The starting design is a 69-residue minibinder that lies against a bacterial [ribosomal protein bS18]-alanine N-acetyltransferase, mainly through its second and third helices.

Target sequence: MQVVPLAERHIAAVLEIEKASNSAPWSERSFRNELTHPDGIFLVTEGSGRVVGFAAGWVLADELHIINVAVDPQCRRQGLGRKMLVELLLHAQEKGVTCATLEVRAGNAAAIALYEDLGFHSCGVRKKYYPDNREDAVVMWLHELAEWSPER

Starting binder sequence: MSLMEAYERGDDELAKEKVRKNLPKVRRAADRFEKSGEEEDLIDRRLRPYFRFFERVVAHLIRKGLIPQ

Structure prediction before any mutation:
């Protein structure tokens, strides 16, 4: 499995994974904008010529704002989500980013546990945040990214 | 520490440092974001509040005389 920057060849597969993973999916235009986004880090995981997941964030000031992470439903529970998050955080660390933040559905206990394992902490709640089912979002922060390591 | 934490704690000097270092870059990112036209997507819901927040902090610091107009 190889983690590479988003390229044109990935767009169709990334859209399929997004639709399968998110009941309020990004548009194709939004993914295409990431192809040339100077503030973005958009990583794709390829295995055997196939896209199996992606992770995306924007570097805003000295902060990584993680905006989308998805794994092909057929490839879940293989540590791919963690692998992509680690790569995303390392790319941000190399750019001198000092912290990271994300929002996650309050009912997504698996993702929250993964983020906690990586060193994120819950710092707030956005009520009725997700438009599809009005689910709350948990806001999480990883502080001290400059000294962060993927190993616990 | 994030800009949000600095601002919420009332640490105007740390907020000033973060804003001063990053103002042109964040404003260029905000401009590119606005040109994208992504108002319906979760990207817009995620990022627009941040850009509005950043400008609120800038305005606060200007009012305090901590950064120039």
């Amino acid at each position: 499995m190889q983690v590479v920057p988003l390229a044109e060849r990935h767009i169709a597969a990334v859209l399929e994974i997004e639709k399968a993973s998110n009941s309020a999916p990004w548009s194709e235009r939004s993914f295409r904008n990431e192809l040339t986004h100077p503030d973005g880090i958009f990583l794709v995981t390829e295995g055997s010529g196939r896209v199996v997941g992606f992770a995306a964030g924007w570097v805003l000031a000295d902060e990584l704002h993680i905006i989308n992470v998805a794994v092909d439903p057929q490839c879940r529970r293989q540590g791919l989500g963690r692998k992509m998050l680690v790569e995303l955080l390392l790319h941000a660390q190399e750019k001198g980013v000092t912290c990271a933040t994300l929002e996650v559905r309050a009912g997504n206990a698996a993702a929250i546990a993964l983020y906690e394992d990586l060193g994120f902490h819950s710092c707030g709640v956005r009520k009725k945040y997700y438009p599809d089912n009005r689910e709350d979002a948990v806001v999480m922060w990883l502080h001290e990214l400059a000294e962060w390591s993927p190993e616990r | 520490m994030s800009l949000m934490e600095a601002y919420e704690r009332g640490d105007d000097e740390l907020a000033k440092e973060k804003v001063r270092k990053n103002l042109p870059k964040v404003r260029r990112a905000a401009d590119r974001f606005e040109k994208s036209g992504e108002e319906e997507d979760l990207i817009d819901r995620r990022l627009r509040p941040y850009f509005r927040f950043f400008e609120r902090v800038v305005a606060h610091l200007i009012r305090k005389g901590l950064i120039p107009q």

Binder Phe33, Leu47, Tyr50 and Phe51 cover a hydrophobic patch around target Trp58 and Leu60. Binder Lys18, Arg32 and Arg46 form salt bridges with target Asp62, Asp39 and Glu103, respectively. Nothing here is measured: structures and effects on binding all come from computation. Each candidate carries replacements in the binder and is compared with the current lead, initially the starting design.

The first candidate combines p.Arg32Lys and p.Ile43Lys. Besides its salt bridge, Arg32 rests on target Pro38, while Ile43 has no consistent partner. The pair is predicted to weaken binding greatly. No reliable placement emerges, so neither lysine can be singled out.

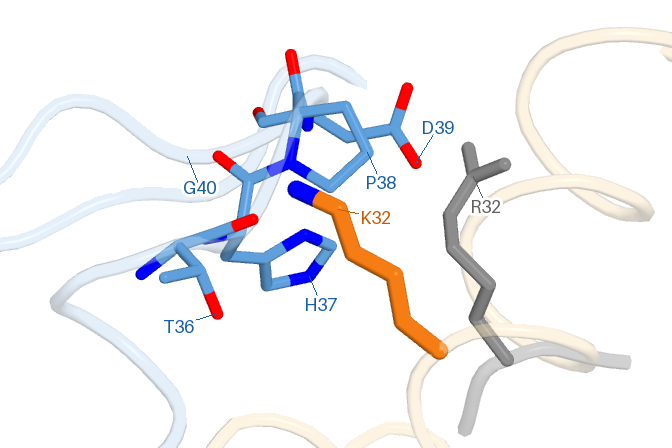
p.Arg32Lys overlaid on the earlier pose, with the old side chain gray, the new one orange, and target residues including Pro38 and Asp39 blue. Dashes in these pictures mark polar contacts in a single prediction; the discussion ignores those that don't recur across predictions.

On its own, p.Arg32Phe exchanges that same arginine for an aromatic ring. The modelled interface improves greatly, and this becomes the current lead. Phe32 nestles among target Asn33, Thr36, His37, Pro38 and Trp58, and binder Ser36 gains a backbone hydrogen bond to Asn33. Broad ring packing apparently outweighs the lost salt bridge.

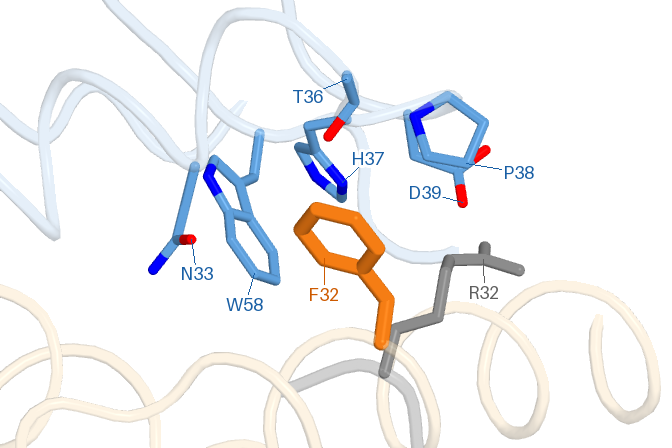
p.Arg32Phe with target Asn33, Thr36, His37, Pro38, Asp39 and Trp58.

Next, p.Lys18Leu alters the lysine paired with target Asp62, and p.Ile43Thr an isoleucine now lying against target Trp26, Trp58 and Ile67. The modelled interaction gets much weaker. Leu18 only grazes Asp62, although binder Lys21 takes over the bridge, and Thr43 merely brushes Trp26. Lost hydrophobic packing is a plausible, unisolated cause.

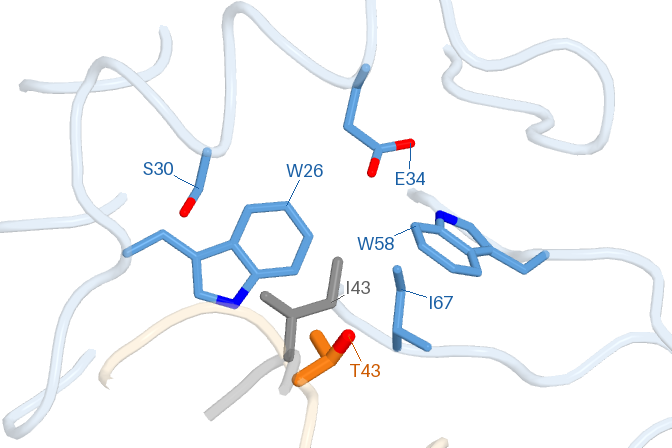
p.Ile43Thr near target Trp26, Trp58 and Ile67.

Another candidate pairs p.Phe32Leu, at the newly installed ring, with p.Leu42Val, whose leucine touches target Ala24 and Pro131. Together they are predicted to destabilize the complex severely. The binder finds no dependable pose; both side chains shrink, perhaps leaving too little packing surface.

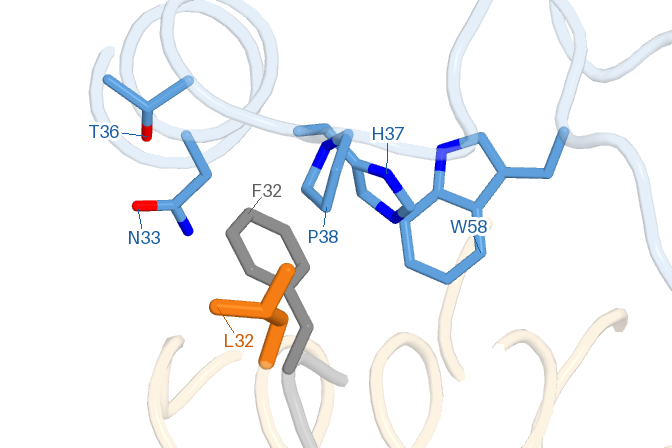
p.Phe32Leu beside target Asn33, His37, Pro38 and Trp58.

With p.Glu38Lys and p.Phe51Tyr, the residues changed are a glutamate bridging to target Arg29 and a ring against target Trp58 and Leu60. The modelled interface deteriorates sharply. The binder shifts, neither new residue holds a contact, and Phe32 loses much of its packing. Charge repulsion or a hydroxyl in a hydrophobic site could be responsible.

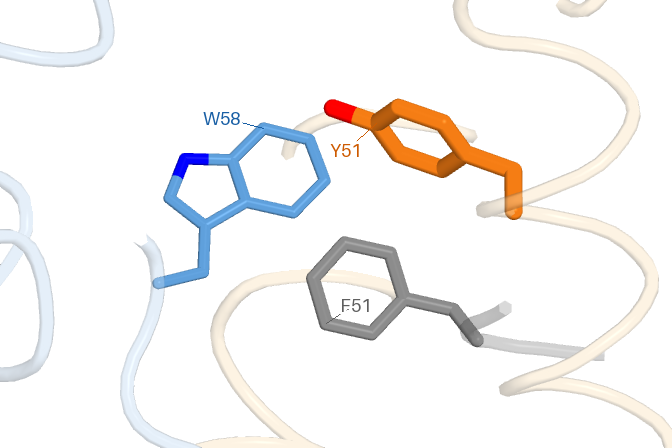
p.Phe51Tyr near target Trp58, with the old binder overlaid on the new pose.

The pair p.Glu38Ala and p.Asp41Phe removes the same Arg29 bridge, along with an aspartate that touches target Trp26 and hydrogen-bonds to target Ser27 and Ser30. This is expected to hurt badly. No trustworthy pose results, possibly because the binder loop loses both polar anchors at once.

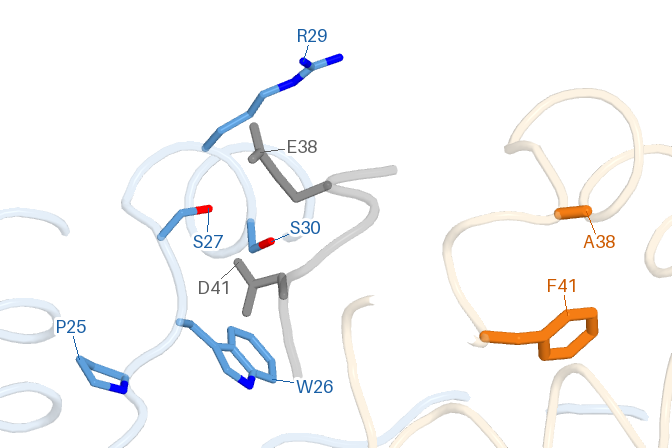
p.Asp41Phe and p.Glu38Ala overlaid on the earlier pose, near target Trp26, Ser27, Arg29 and Ser30.

Near the binder's N-terminus, p.Ser2Thr enlarges a residue resting on target Trp141. Predicted binding is essentially unchanged, and the current lead stays. Thr2 keeps the contact, suggesting room for an extra methyl group.

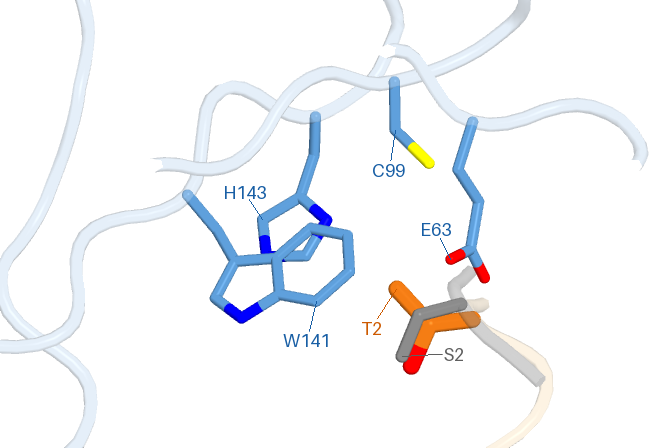
p.Ser2Thr with target Glu63, Cys99, Trp141 and His143.

Leu3 makes a backbone hydrogen bond to target Glu63, and Leu42 contacts target Ala24 and Pro131. Combining p.Leu3Ile with p.Leu42Gln is predicted to weaken binding drastically. The complex cannot be modelled with confidence, so contacts offer no explanation.

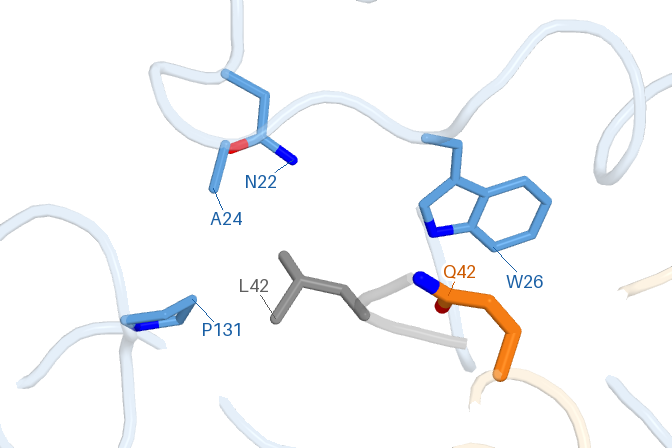
p.Leu42Gln overlaid on the earlier pose, near target Asn22, Ala24, Trp26 and Pro131.

The replacement p.Lys35Trp puts a large ring where lysine has no regular target contact. The modelled interaction gets weaker. Trp35 only skims target Arg29 and Asn33, so it probably exposes hydrophobic surface for little return.

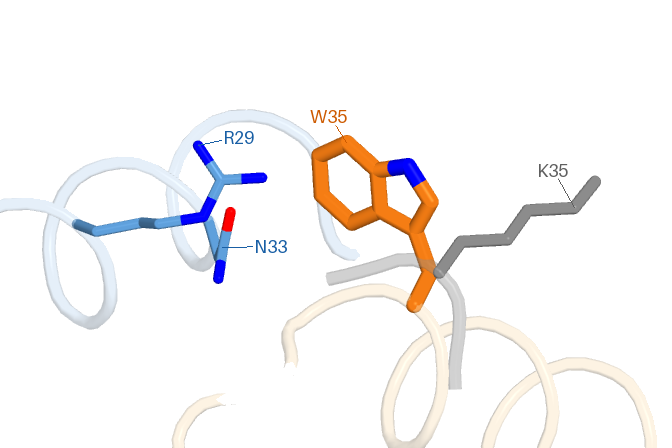
p.Lys35Trp beside target Arg29 and Asn33.

In the following candidate, p.Arg28Tyr removes a salt bridge to target Asp39 and p.Phe32Met removes the ring spanning target Asn33 to Trp58. The modelled interface deteriorates greatly. Tyr28 meets Pro38 and binder Lys25 picks up Asp39, but Met32 retains only His37 and Pro38, and binder Ser36 leaves Asn33. Methionine seems to cover the site poorly, though Tyr28 may contribute.

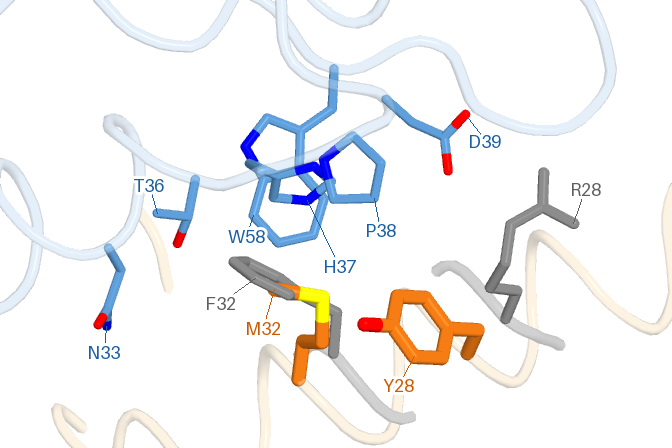
p.Phe32Met and p.Arg28Tyr among target Asn33, His37, Pro38, Asp39 and Trp58.

Taken alone, p.Leu42Gln makes the residue against target Ala24 and Pro131 polar. It is expected neither to help nor to hurt, and is not kept. Gln42 hydrogen-bonds to target Asn22 and the Ala24 backbone, perhaps offsetting binder Asp41's lost contacts with target Trp26 and Ser27. The earlier paired loss therefore points to p.Leu3Ile or the combination.

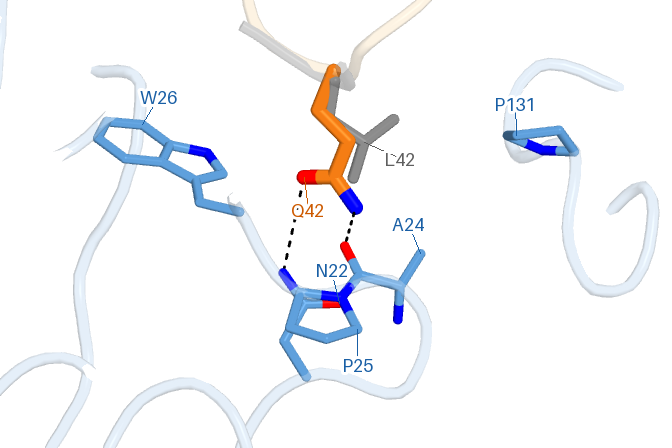
p.Leu42Gln with target Asn22, Ala24, Pro25, Trp26 and Pro131.

Back at the serine on target Trp141, p.Ser2Tyr is predicted to destabilize the complex considerably. Tyr2 lies against target Glu63 instead, and binder Asp41 releases target Trp26 and Ser27. Since threonine is tolerated, the ring is probably too bulky.

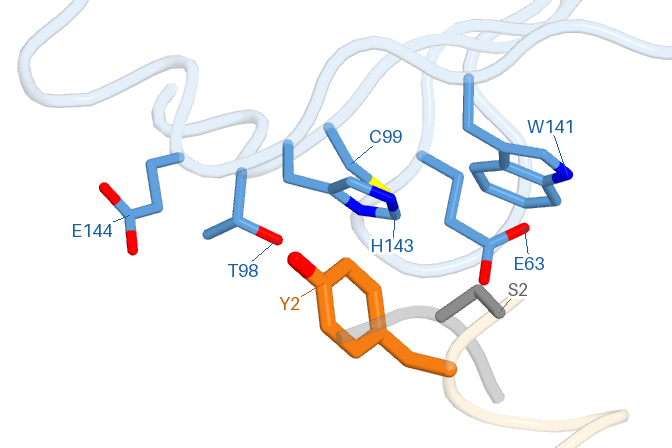
p.Ser2Tyr near target Glu63, Trp141 and His143.

Next door, p.Leu3Phe changes the residue whose backbone bonds to target Glu63. The modelled interaction gets far weaker. Phe3 hardly reaches Glu63 and binder Asp41 again loses contacts, although binder Glu5 gains a hydrogen bond to target His143. Leucine's shape may help position this stretch of backbone.

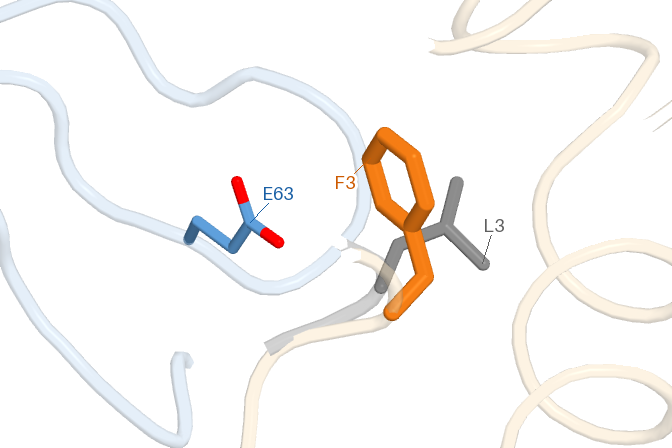
p.Leu3Phe beside target Glu63.

The candidate with p.Phe32Ala and p.Arg45Trp trims the ring lying by target Pro38 and Trp58 and swaps an arginine resting on target Tyr129. It is expected to hurt severely. No credible pose remains. Emptying the Phe32 site is a likely cause, but the tryptophan's share is unknown.

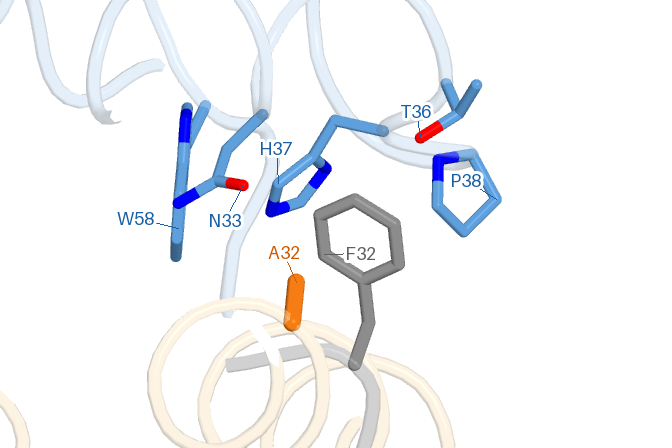
p.Phe32Ala near target Asn33, His37, Pro38 and Trp58.

Ala29 only lightly touches target Asp39, Trp58 and Leu60, while Leu42 sits on target Ala24 and Pro131. Together, p.Ala29Ser and p.Leu42Pro are predicted to strengthen binding, and both enter the current lead. Ser29 hydrogen-bonds to Asp39, and Pro42 fits against target Ala24, Pro25 and Trp26. Proline often suits the start of a helix, as here, but either replacement could supply the gain.

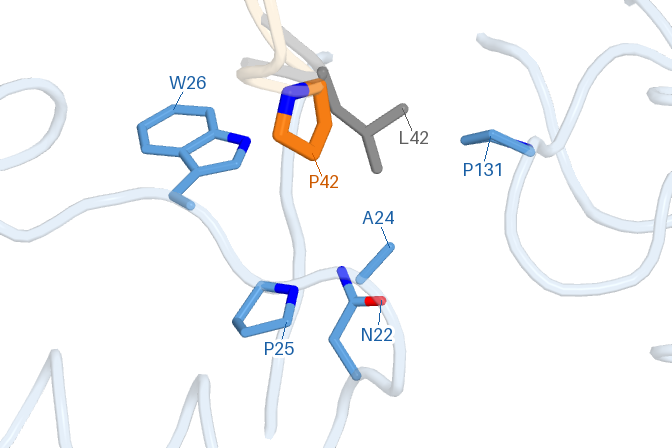
p.Leu42Pro with target Ala24, Pro25, Trp26 and Pro131.

On this background, p.Ile43Phe enlarges the side chain against target Trp26, Trp58 and Ile67. The modelled interface deteriorates. Phe43 keeps those partners and adds target Ser30, so lost contacts are not the explanation; the ring may crowd the site.

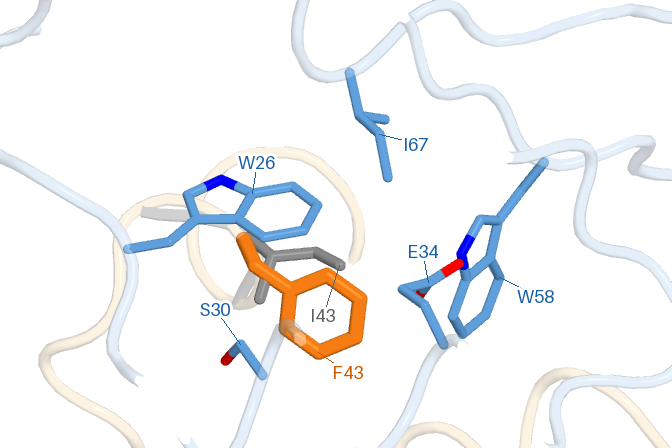
p.Ile43Phe among target Trp26, Ser30, Trp58 and Ile67.

The replacement p.Glu17Arg reverses a charge with no lasting target contact. The modelled interaction stays about as strong, and the current lead is retained. Arg17 also remains clear of the target, and a salt bridge appearing between binder Arg46 and target Glu103 brings no evident benefit.

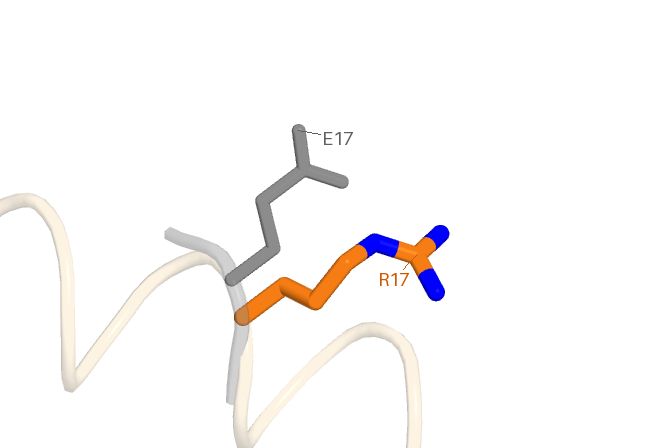
p.Glu17Arg, with no target residue close enough to draw.

Another candidate joins p.Ile43Phe, at the site lined by target Trp26, Trp58 and Ile67, with p.His60Glu, at a binder position without steady contacts. The pair is predicted to weaken binding. Phe43 now touches only target Trp26 and Ser30, Glu60 finds no partner, and binder Arg28 loses its bridge to target Asp39. Phe43 could account for the decline, given its effect alone.

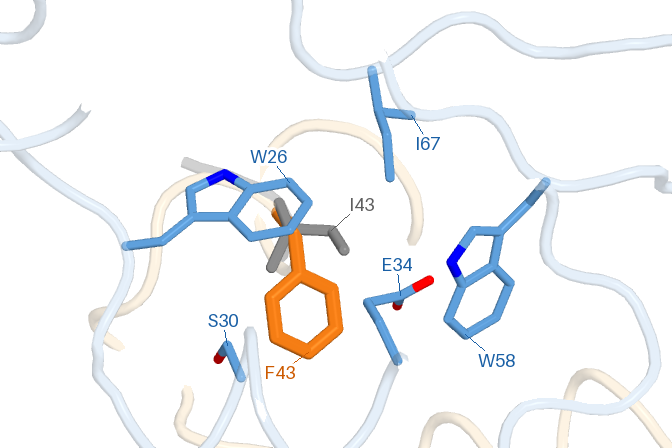
p.Ile43Phe from the paired candidate, near target Trp26, Ser30, Trp58 and Ile67.

The best design overall carries p.Ala29Ser, p.Arg32Phe and p.Leu42Pro. Its interface is confidently modelled, and it is predicted to bind far more strongly than the starting design.

Final binder sequence: MSLMEAYERGDDELAKEKVRKNLPKVRRSADFFEKSGEEEDPIDRRLRPYFRFFERVVAHLIRKGLIPQ

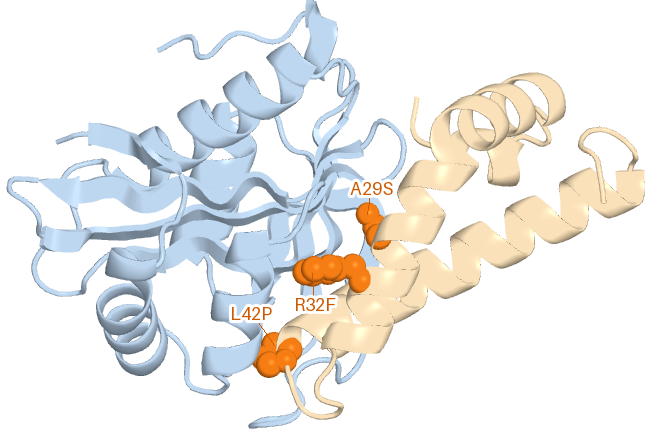
The final complex, target pale blue and binder pale orange, with side chains that differ from the start as orange spheres.

Against this target, the predictions favor a hydrophobic center on target Trp26, Trp58, Leu60 and Ile67, covered by binder Phe33, Ile43, Leu47, Tyr50 and Phe51. The clearest preference is phenylalanine at binder position 32, reaching from target Asn33 and Pro38 to Trp58. Every candidate that removes it fares much worse, though each has a second replacement. Position 43 favors isoleucine over a larger ring, and probably over polar residues.

Around that center, the favored design has polar partners: binder Arg28 and Ser29 for target Asp39, Lys18 for Asp62, and acidic Glu38 and Asp41 for target Ser27, Arg29 and Ser30. Binder position 42 accepts leucine or glutamine, and proline is favored together with Ser29. The N-terminus suits a small residue at position 2 and leucine at position 3. The predictions argue against aromatic bulk at binder positions 2, 3, 35 and 43, and against stripping both acidic side chains from the binder loop.